# Tuning a nanobody against a helix-turn-helix protein

The target is an HTH cro/C1-type domain-containing protein from Eubacteriales, and the sequence here may be just one domain of it. The site is a helical stretch and the loop beside it. The binder is a 113-residue nanobody.

Target sequence: MTSKSLLVVSAEKVQIKMAEHCMNPYDLCSKAGISSPSYQRIIKTGNCKISTLGKIAKALDVPVTDIIQEAIAIADNGN

Starting nanobody: EVQLVESGGGVVQPGGSLRLSCVASRIDSSLELMAWYRQTPGNQRDWLATIIGSGTTRYADSVKGRFTVSRDNAKNTVYLQMNSLRPEDTALYYCRDIISDYWGQGTLVTVSS

Computed backbone of the complex, before any changes:
Amino acid sequence: MTSKSLLVVSAEKVQIKMAEHCMNPYDLCSKAGISSPSYQRIIKTGNCKISTLGKIAKALDVPVTDIIQEAIAIADNGN
Amino acid sequence: EVQLVESGGGVVQPGGSLRLSCVASRIDSSLELMAWYRQTPGNQRDWLATIIGSGTTRYADSVKGRFTVSRDNAKNTVYLQMNSLRPEDTALYYCRDIISDYWGQGTLVTVSS
């Protein structure tokens, strides 16, 4: 049974925040304490562990919710 | 290797408009994550606008509504349309390919009466 519990990182939102902080991918990886292959995989697939997502969010000085995809599109359409 | 060349800077009166161009070398430059910055003497470069491969754009509050970033992939070019220019917009303007970490040399914009 395939799990649905993985959070999906928005590569778009991460990259926009990197631009705002004048950070390239190397800077982000260094500050977040993640490897370059892990970053590339996350940007390509959106998949990462919650702990890694937290490291990226902290490095970008944003809440986790600013860099994940809208997991519930219904909430955006509703109230 | 990627080279970025900005052009279009100049002297303009307050309220005027300028369009900056940033041409990337080589066709295999994908322009996946491009941004515009500006810098005044003695200060860090300020982020202004970002455009990503999907076409999504984001702007700093100081330029929102006045500046528009766009891209022409056929020409490997990113543009910054600057309208309603103010004296505080006077700066050296840079484009940057964030993924490869290449910067252009900058193009000077002067807004003065």

Residues are numbered sequentially along each chain, without an antibody numbering scheme. On the target, E12, Q15, I16, M18, A19, E20 and P25 lie in helices, while C22, M23 and N24 lie in a loop.

Every structure and every change in binding described here is computed, with nothing measured in a lab. In each round, a script makes one or more substitutions in the baseline, the best design so far.

## CDR2 and CDR3 side chains

Problem: Round 1 makes T56A in the nanobody's CDR2. What does trimming this threonine do?

Solution: Predicted affinity is about the same, and the baseline stays. T56 only grazes the target's E12 and I16, and alanine makes no lasting contact. The binder also loses S54's hydrogen bond to E12 and R96's contact with C22, so neither seems essential here.

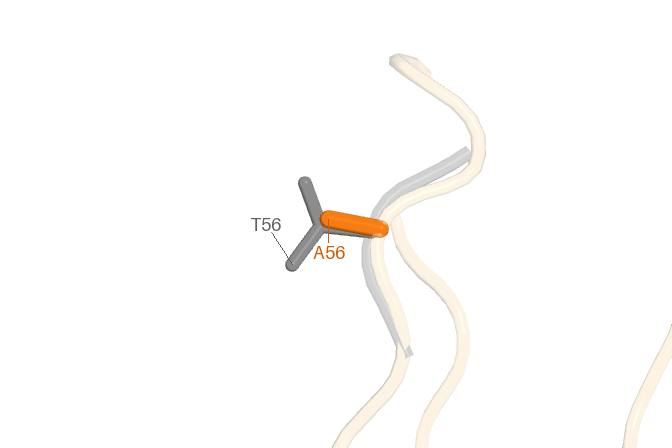
T56A with the old binder laid onto the new pose, the old side chain gray and the new one orange; target residues, blue in close-ups, are too distant to be drawn here. Dashes in these pictures mark polar contacts in a single prediction; the discussion ignores those that don't recur across predictions.

Problem: Round 2 tries D101S in CDR3. How does serine compare with aspartate?

Solution: The modelled interface holds level, so D101 stays. Both side chains hydrogen-bond to the target's N24 and rest against it, although the binder's R96 again leaves C22. Asparagine's amide can pair with a neutral hydroxyl, which may be why the charge is dispensable.

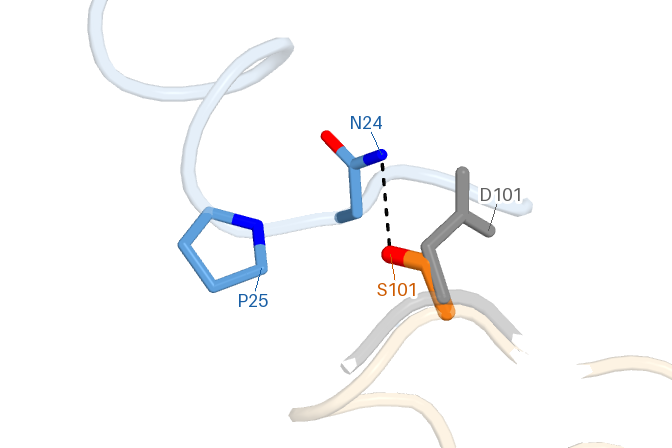
D101S beside target residues N24 and P25.

Problem: What about threonine there, D101T, in round 3?

Solution: Predicted affinity hardly moves, and the baseline is unchanged. Threonine still lies against the target's N24 but lacks aspartate's hydrogen bond, suggesting that this bond contributes little.

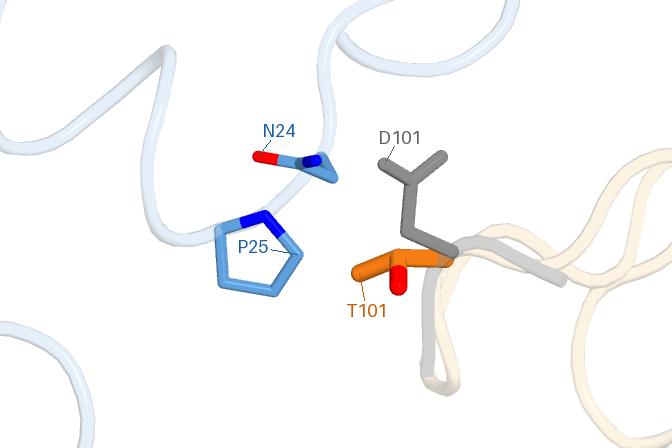
D101T beside target residues N24 and P25.

Problem: Round 4 reverses a CDR3 charge with R96E. What follows?

Solution: Predicted affinity is lower, and R96 is retained. Arginine lies against the target's C22, whereas the glutamate variant cannot be placed reliably on the target. Rounds 1 and 2 lose the C22 contact harmlessly, so arginine's charge or reach may be what matters.

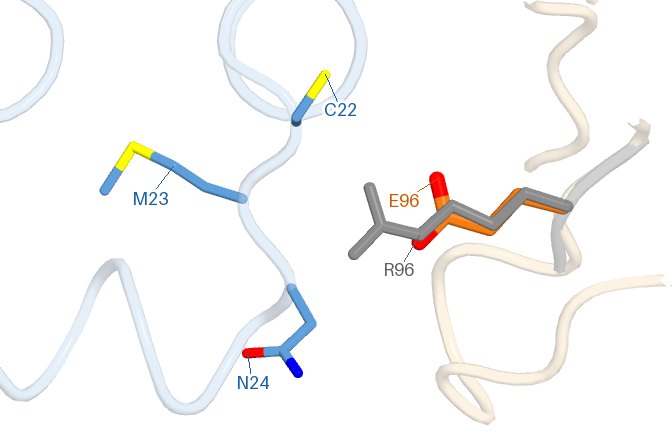
R96E laid onto the earlier design's pose, near target residues C22, M23 and N24.

## The binding face across the CDRs

Problem: Round 5 combines L33A in CDR1, S54I in CDR2 and R96F in CDR3. How does the set fare?

Solution: The modelled interface deteriorates, and the set is dropped. In the baseline, L33 meets the target's Q15, S54 hydrogen-bonds to E12 and R96 touches C22. The substitutions shorten a side chain, remove a hydroxyl and erase a charge, but with the variant's placement uncertain, none can be singled out.

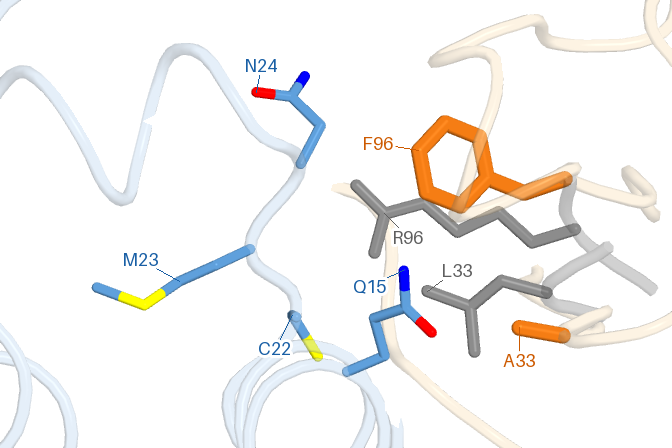
R96F and L33A with target residues Q15, C22, M23 and N24.

Problem: What comes of S30E and L33V in CDR1, with D101N in CDR3, in round 6?

Solution: The baseline stands, because predicted affinity is lower. S30 has no stable target contact to lose, L33 sits against the target's Q15, and D101 bonds to N24. The variant has no dependable binding geometry, and the old contacts don't explain why.

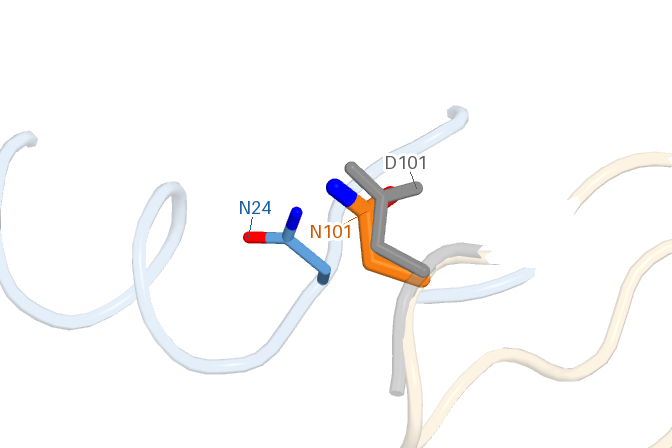
D101N beside target residue N24.

Problem: Round 7 brings I52F in CDR2 together with I98L and I99V in CDR3. What does this hydrophobic reshuffle do?

Solution: It leaves predicted affinity lower and is discarded. I52 rests on the target's E12 and I16, I98 covers A19, and I99 skims Q15 and P25. The new contacts cannot be read with confidence. A phenyl ring might crowd the helix, though this round doesn't isolate it.

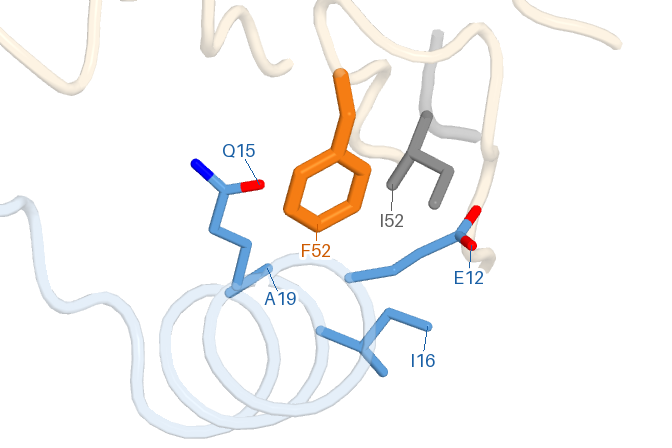
I52F with target residues E12, Q15, I16 and A19.

Problem: Round 8 pairs L33V and A35S in CDR1 with I52V in CDR2. What is the effect?

Solution: The modelled interface improves, and all three substitutions enter the baseline. V33 keeps the contact with the target's Q15, V52 keeps E12 and I16, and S35, like alanine, just brushes A19. Elsewhere, the binder's I99 settles against Q15, and R96 trades its C22 contact for a hydrogen bond to the M23 backbone.

The shorter valines may let the nanobody seat more snugly, but the credit belongs to the group. L33V also appears in round 6, so a substitution's company matters.

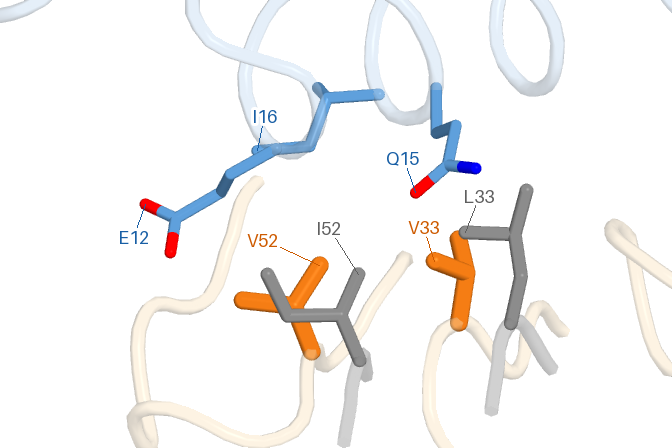
I52V and L33V with target residues E12, Q15 and I16.

Problem: How does the design respond in round 9 to S35R in CDR1, T50I in CDR2 and R96L in CDR3?

Solution: Predicted affinity is far lower, so nothing carries forward. S35 lightly touches the target's A19, T50 grazes I16 and A19, and R96 bonds to the M23 backbone. No trustworthy arrangement emerges for the variant. Arginine may be too large for position 35, and leucine's side chain cannot supply the bond from position 96.

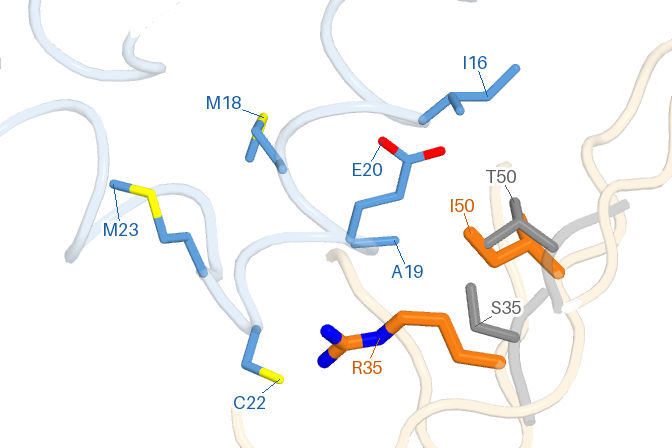
S35R and T50I with target residues I16, M18, A19, E20, C22 and M23.

## CDR3 against the helix

Problem: Round 10 takes I98L alone. Does moving a branch point matter?

Solution: Yes, predicted affinity is higher, and L98 joins the baseline. Isoleucine contacts the target's A19, while leucine reaches Q15 and M18, and the neighboring I99 loosens its contact with Q15. Leucine branches farther from the backbone, which plausibly fits it better to methionine's nonpolar side chain. Round 7's loss therefore probably reflects the other substitutions or the different background.

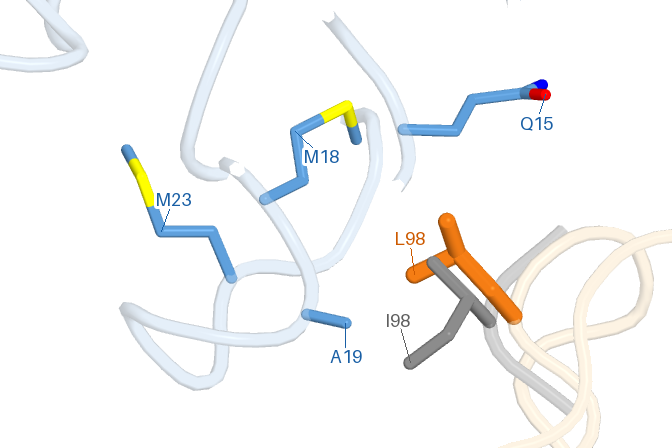
I98L with target residues Q15, M18, A19 and M23.

## CDR2 facing the target's E12 and I16

Problem: Round 11 makes V52N and S54H in CDR2, plus R96L in CDR3. What happens?

Solution: The modelled interface deteriorates sharply, and the baseline is kept. V52 sits against the target's E12 and I16, S54 bonds to E12, and R96 bonds to the M23 backbone. The variant's position is unresolved. Polar asparagine seems a poor partner for I16, but the other substitutions may contribute.

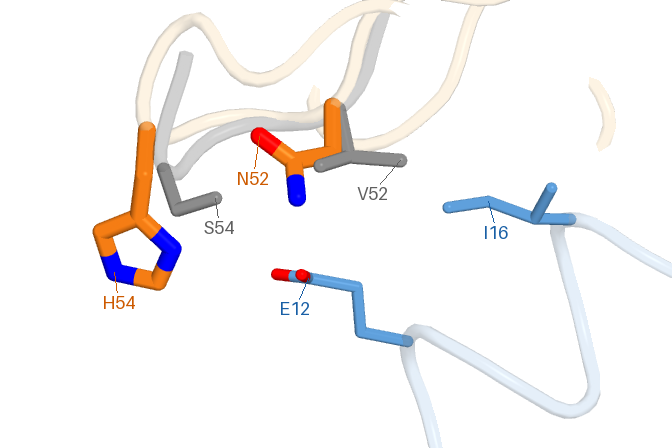
V52N and S54H laid onto the earlier design's pose, near target residues E12 and I16.

Problem: What do S35L in CDR1, and T56K and R58L in CDR2, bring in round 12?

Solution: They bring much lower predicted affinity and are set aside. In the baseline, S35 grazes the target's A19, T56 now hydrogen-bonds to E12, and R58 lies along I16. The variant settles into no convincing orientation. As in round 9, bulk at position 35 is a suspect, as is the loss of R58's long side chain.

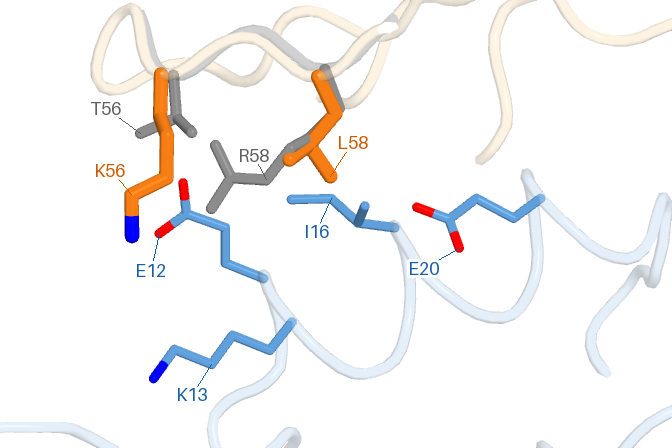
R58L and T56K with target residues E12, K13, I16 and E20.

Problem: Round 13 tests V52K alone. How does lysine do at this CDR2 position?

Solution: Predicted affinity is far lower, and valine remains. V52 fits against the target's E12 and I16, while the lysine variant cannot be positioned with any certainty. Although E12 offers an opposite charge, this spot appears to need a compact nonpolar group, consistent with the earlier sets containing phenylalanine and asparagine.

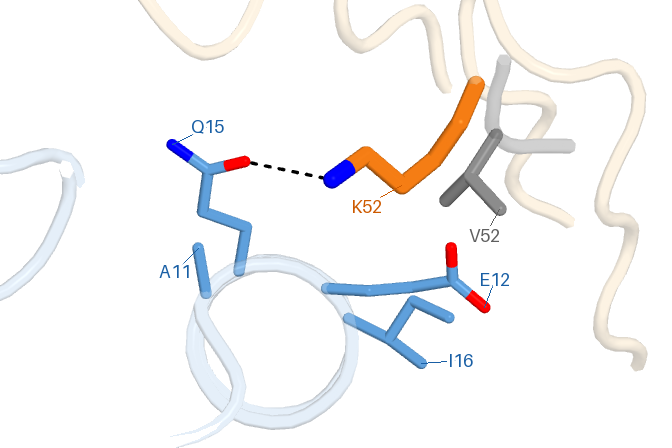
V52K with target residues A11, E12, Q15 and I16.

Problem: And lysine farther along CDR2, with T56K alone in round 14?

Solution: The modelled interface is essentially unchanged, so T56 stays. Threonine's hydrogen bond to the target's E12 becomes a salt bridge, whose benefit may be offset by the cost of stripping water from both charges. This points to S35L, R58L or the combination as the trouble in round 12.

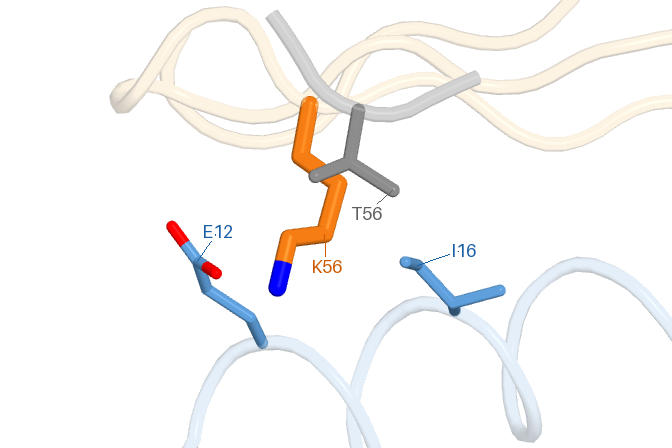
T56K with target residues E12 and I16.

Problem: Round 15 joins V52K and T56Y in CDR2 with D101T in CDR3. Where does that lead?

Solution: Predicted affinity ends up much lower, and the set is rejected. The baseline has V52 against the target's E12 and I16, T56 bonded to E12, and D101 bonded to N24, but the variant offers no reliable contacts to compare. V52K could account for this, given round 13, while D101T is neutral in round 3. The effect of T56Y is unknown.

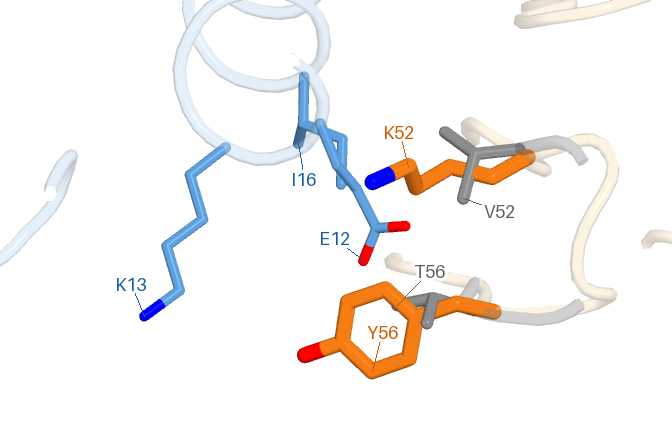
V52K and T56Y laid onto the earlier design's pose, near target residues E12, K13 and I16.

## CDR3 at the rim

Problem: Round 16 places histidine in CDR3 with I99H. What changes?

Solution: The modelled interface improves, and H99 enters the baseline. Isoleucine skims the target's Q15, whereas histidine lightly touches P25. The binder's D101 keeps only its hydrogen bond to N24, and W103 loses contact with C22. These contacts don't explain the gain, though a polar ring may suit a partly exposed position.

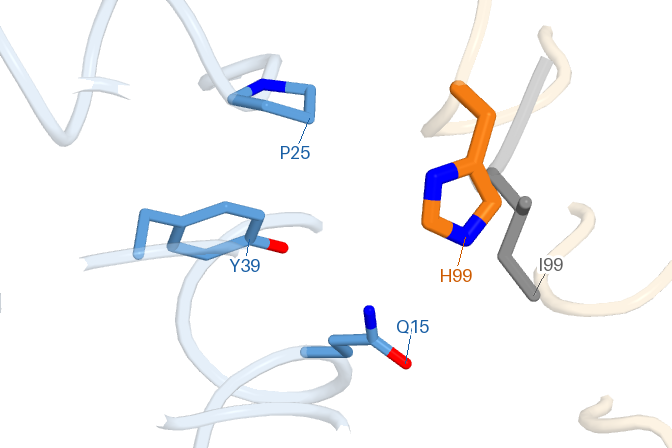
I99H with target residues Q15, P25 and Y39.

## What the target wants

The best design overall carries L33V, A35S, I52V, I98L and I99H. Its predicted affinity is far higher than the starting nanobody's, and its modelled interface is moderately confident.

Final nanobody: EVQLVESGGGVVQPGGSLRLSCVASRIDSSLEVMSWYRQTPGNQRDWLATIVGSGTTRYADSVKGRFTVSRDNAKNTVYLQMNSLRPEDTALYYCRDLHSDYWGQGTLVTVSS

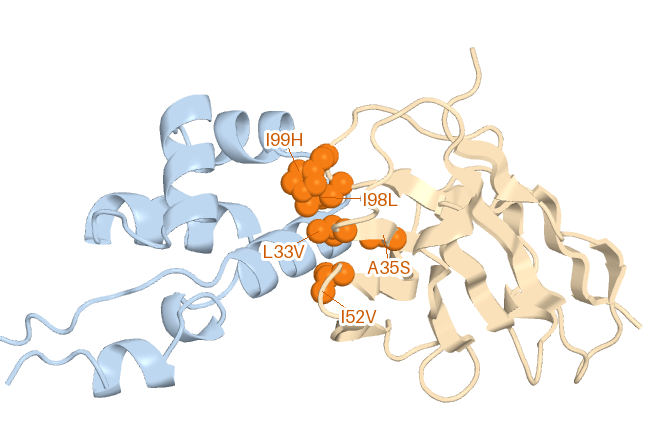
The whole final complex, with the target pale blue, the binder pale orange and side chains that differ from the start as orange spheres.

The predictions favor modest aliphatic side chains against the target's helix: the binder's V33 on Q15, V52 on E12 and I16, and L98 across Q15, M18 and A19. The binder's R58 also covers I16. In its framework, which no round alters, W47 lies over the target's A19 and E20, and Y37 touches C22 and bonds to the A19 backbone.

Polar groups suit the edges of the modelled interface. The binder's S54 and T56 hydrogen-bond to the target's E12, and D101 to N24, although positions 56 and 101 tolerate several alternatives. Histidine is favored over isoleucine at 99.

The predictions argue most directly against lysine at binder position 52 and glutamate at 96. Evidence from combined substitutions also suggests keeping position 35 small, avoiding aromatic or polar groups at 52, and preserving the arginines at 58 and 96.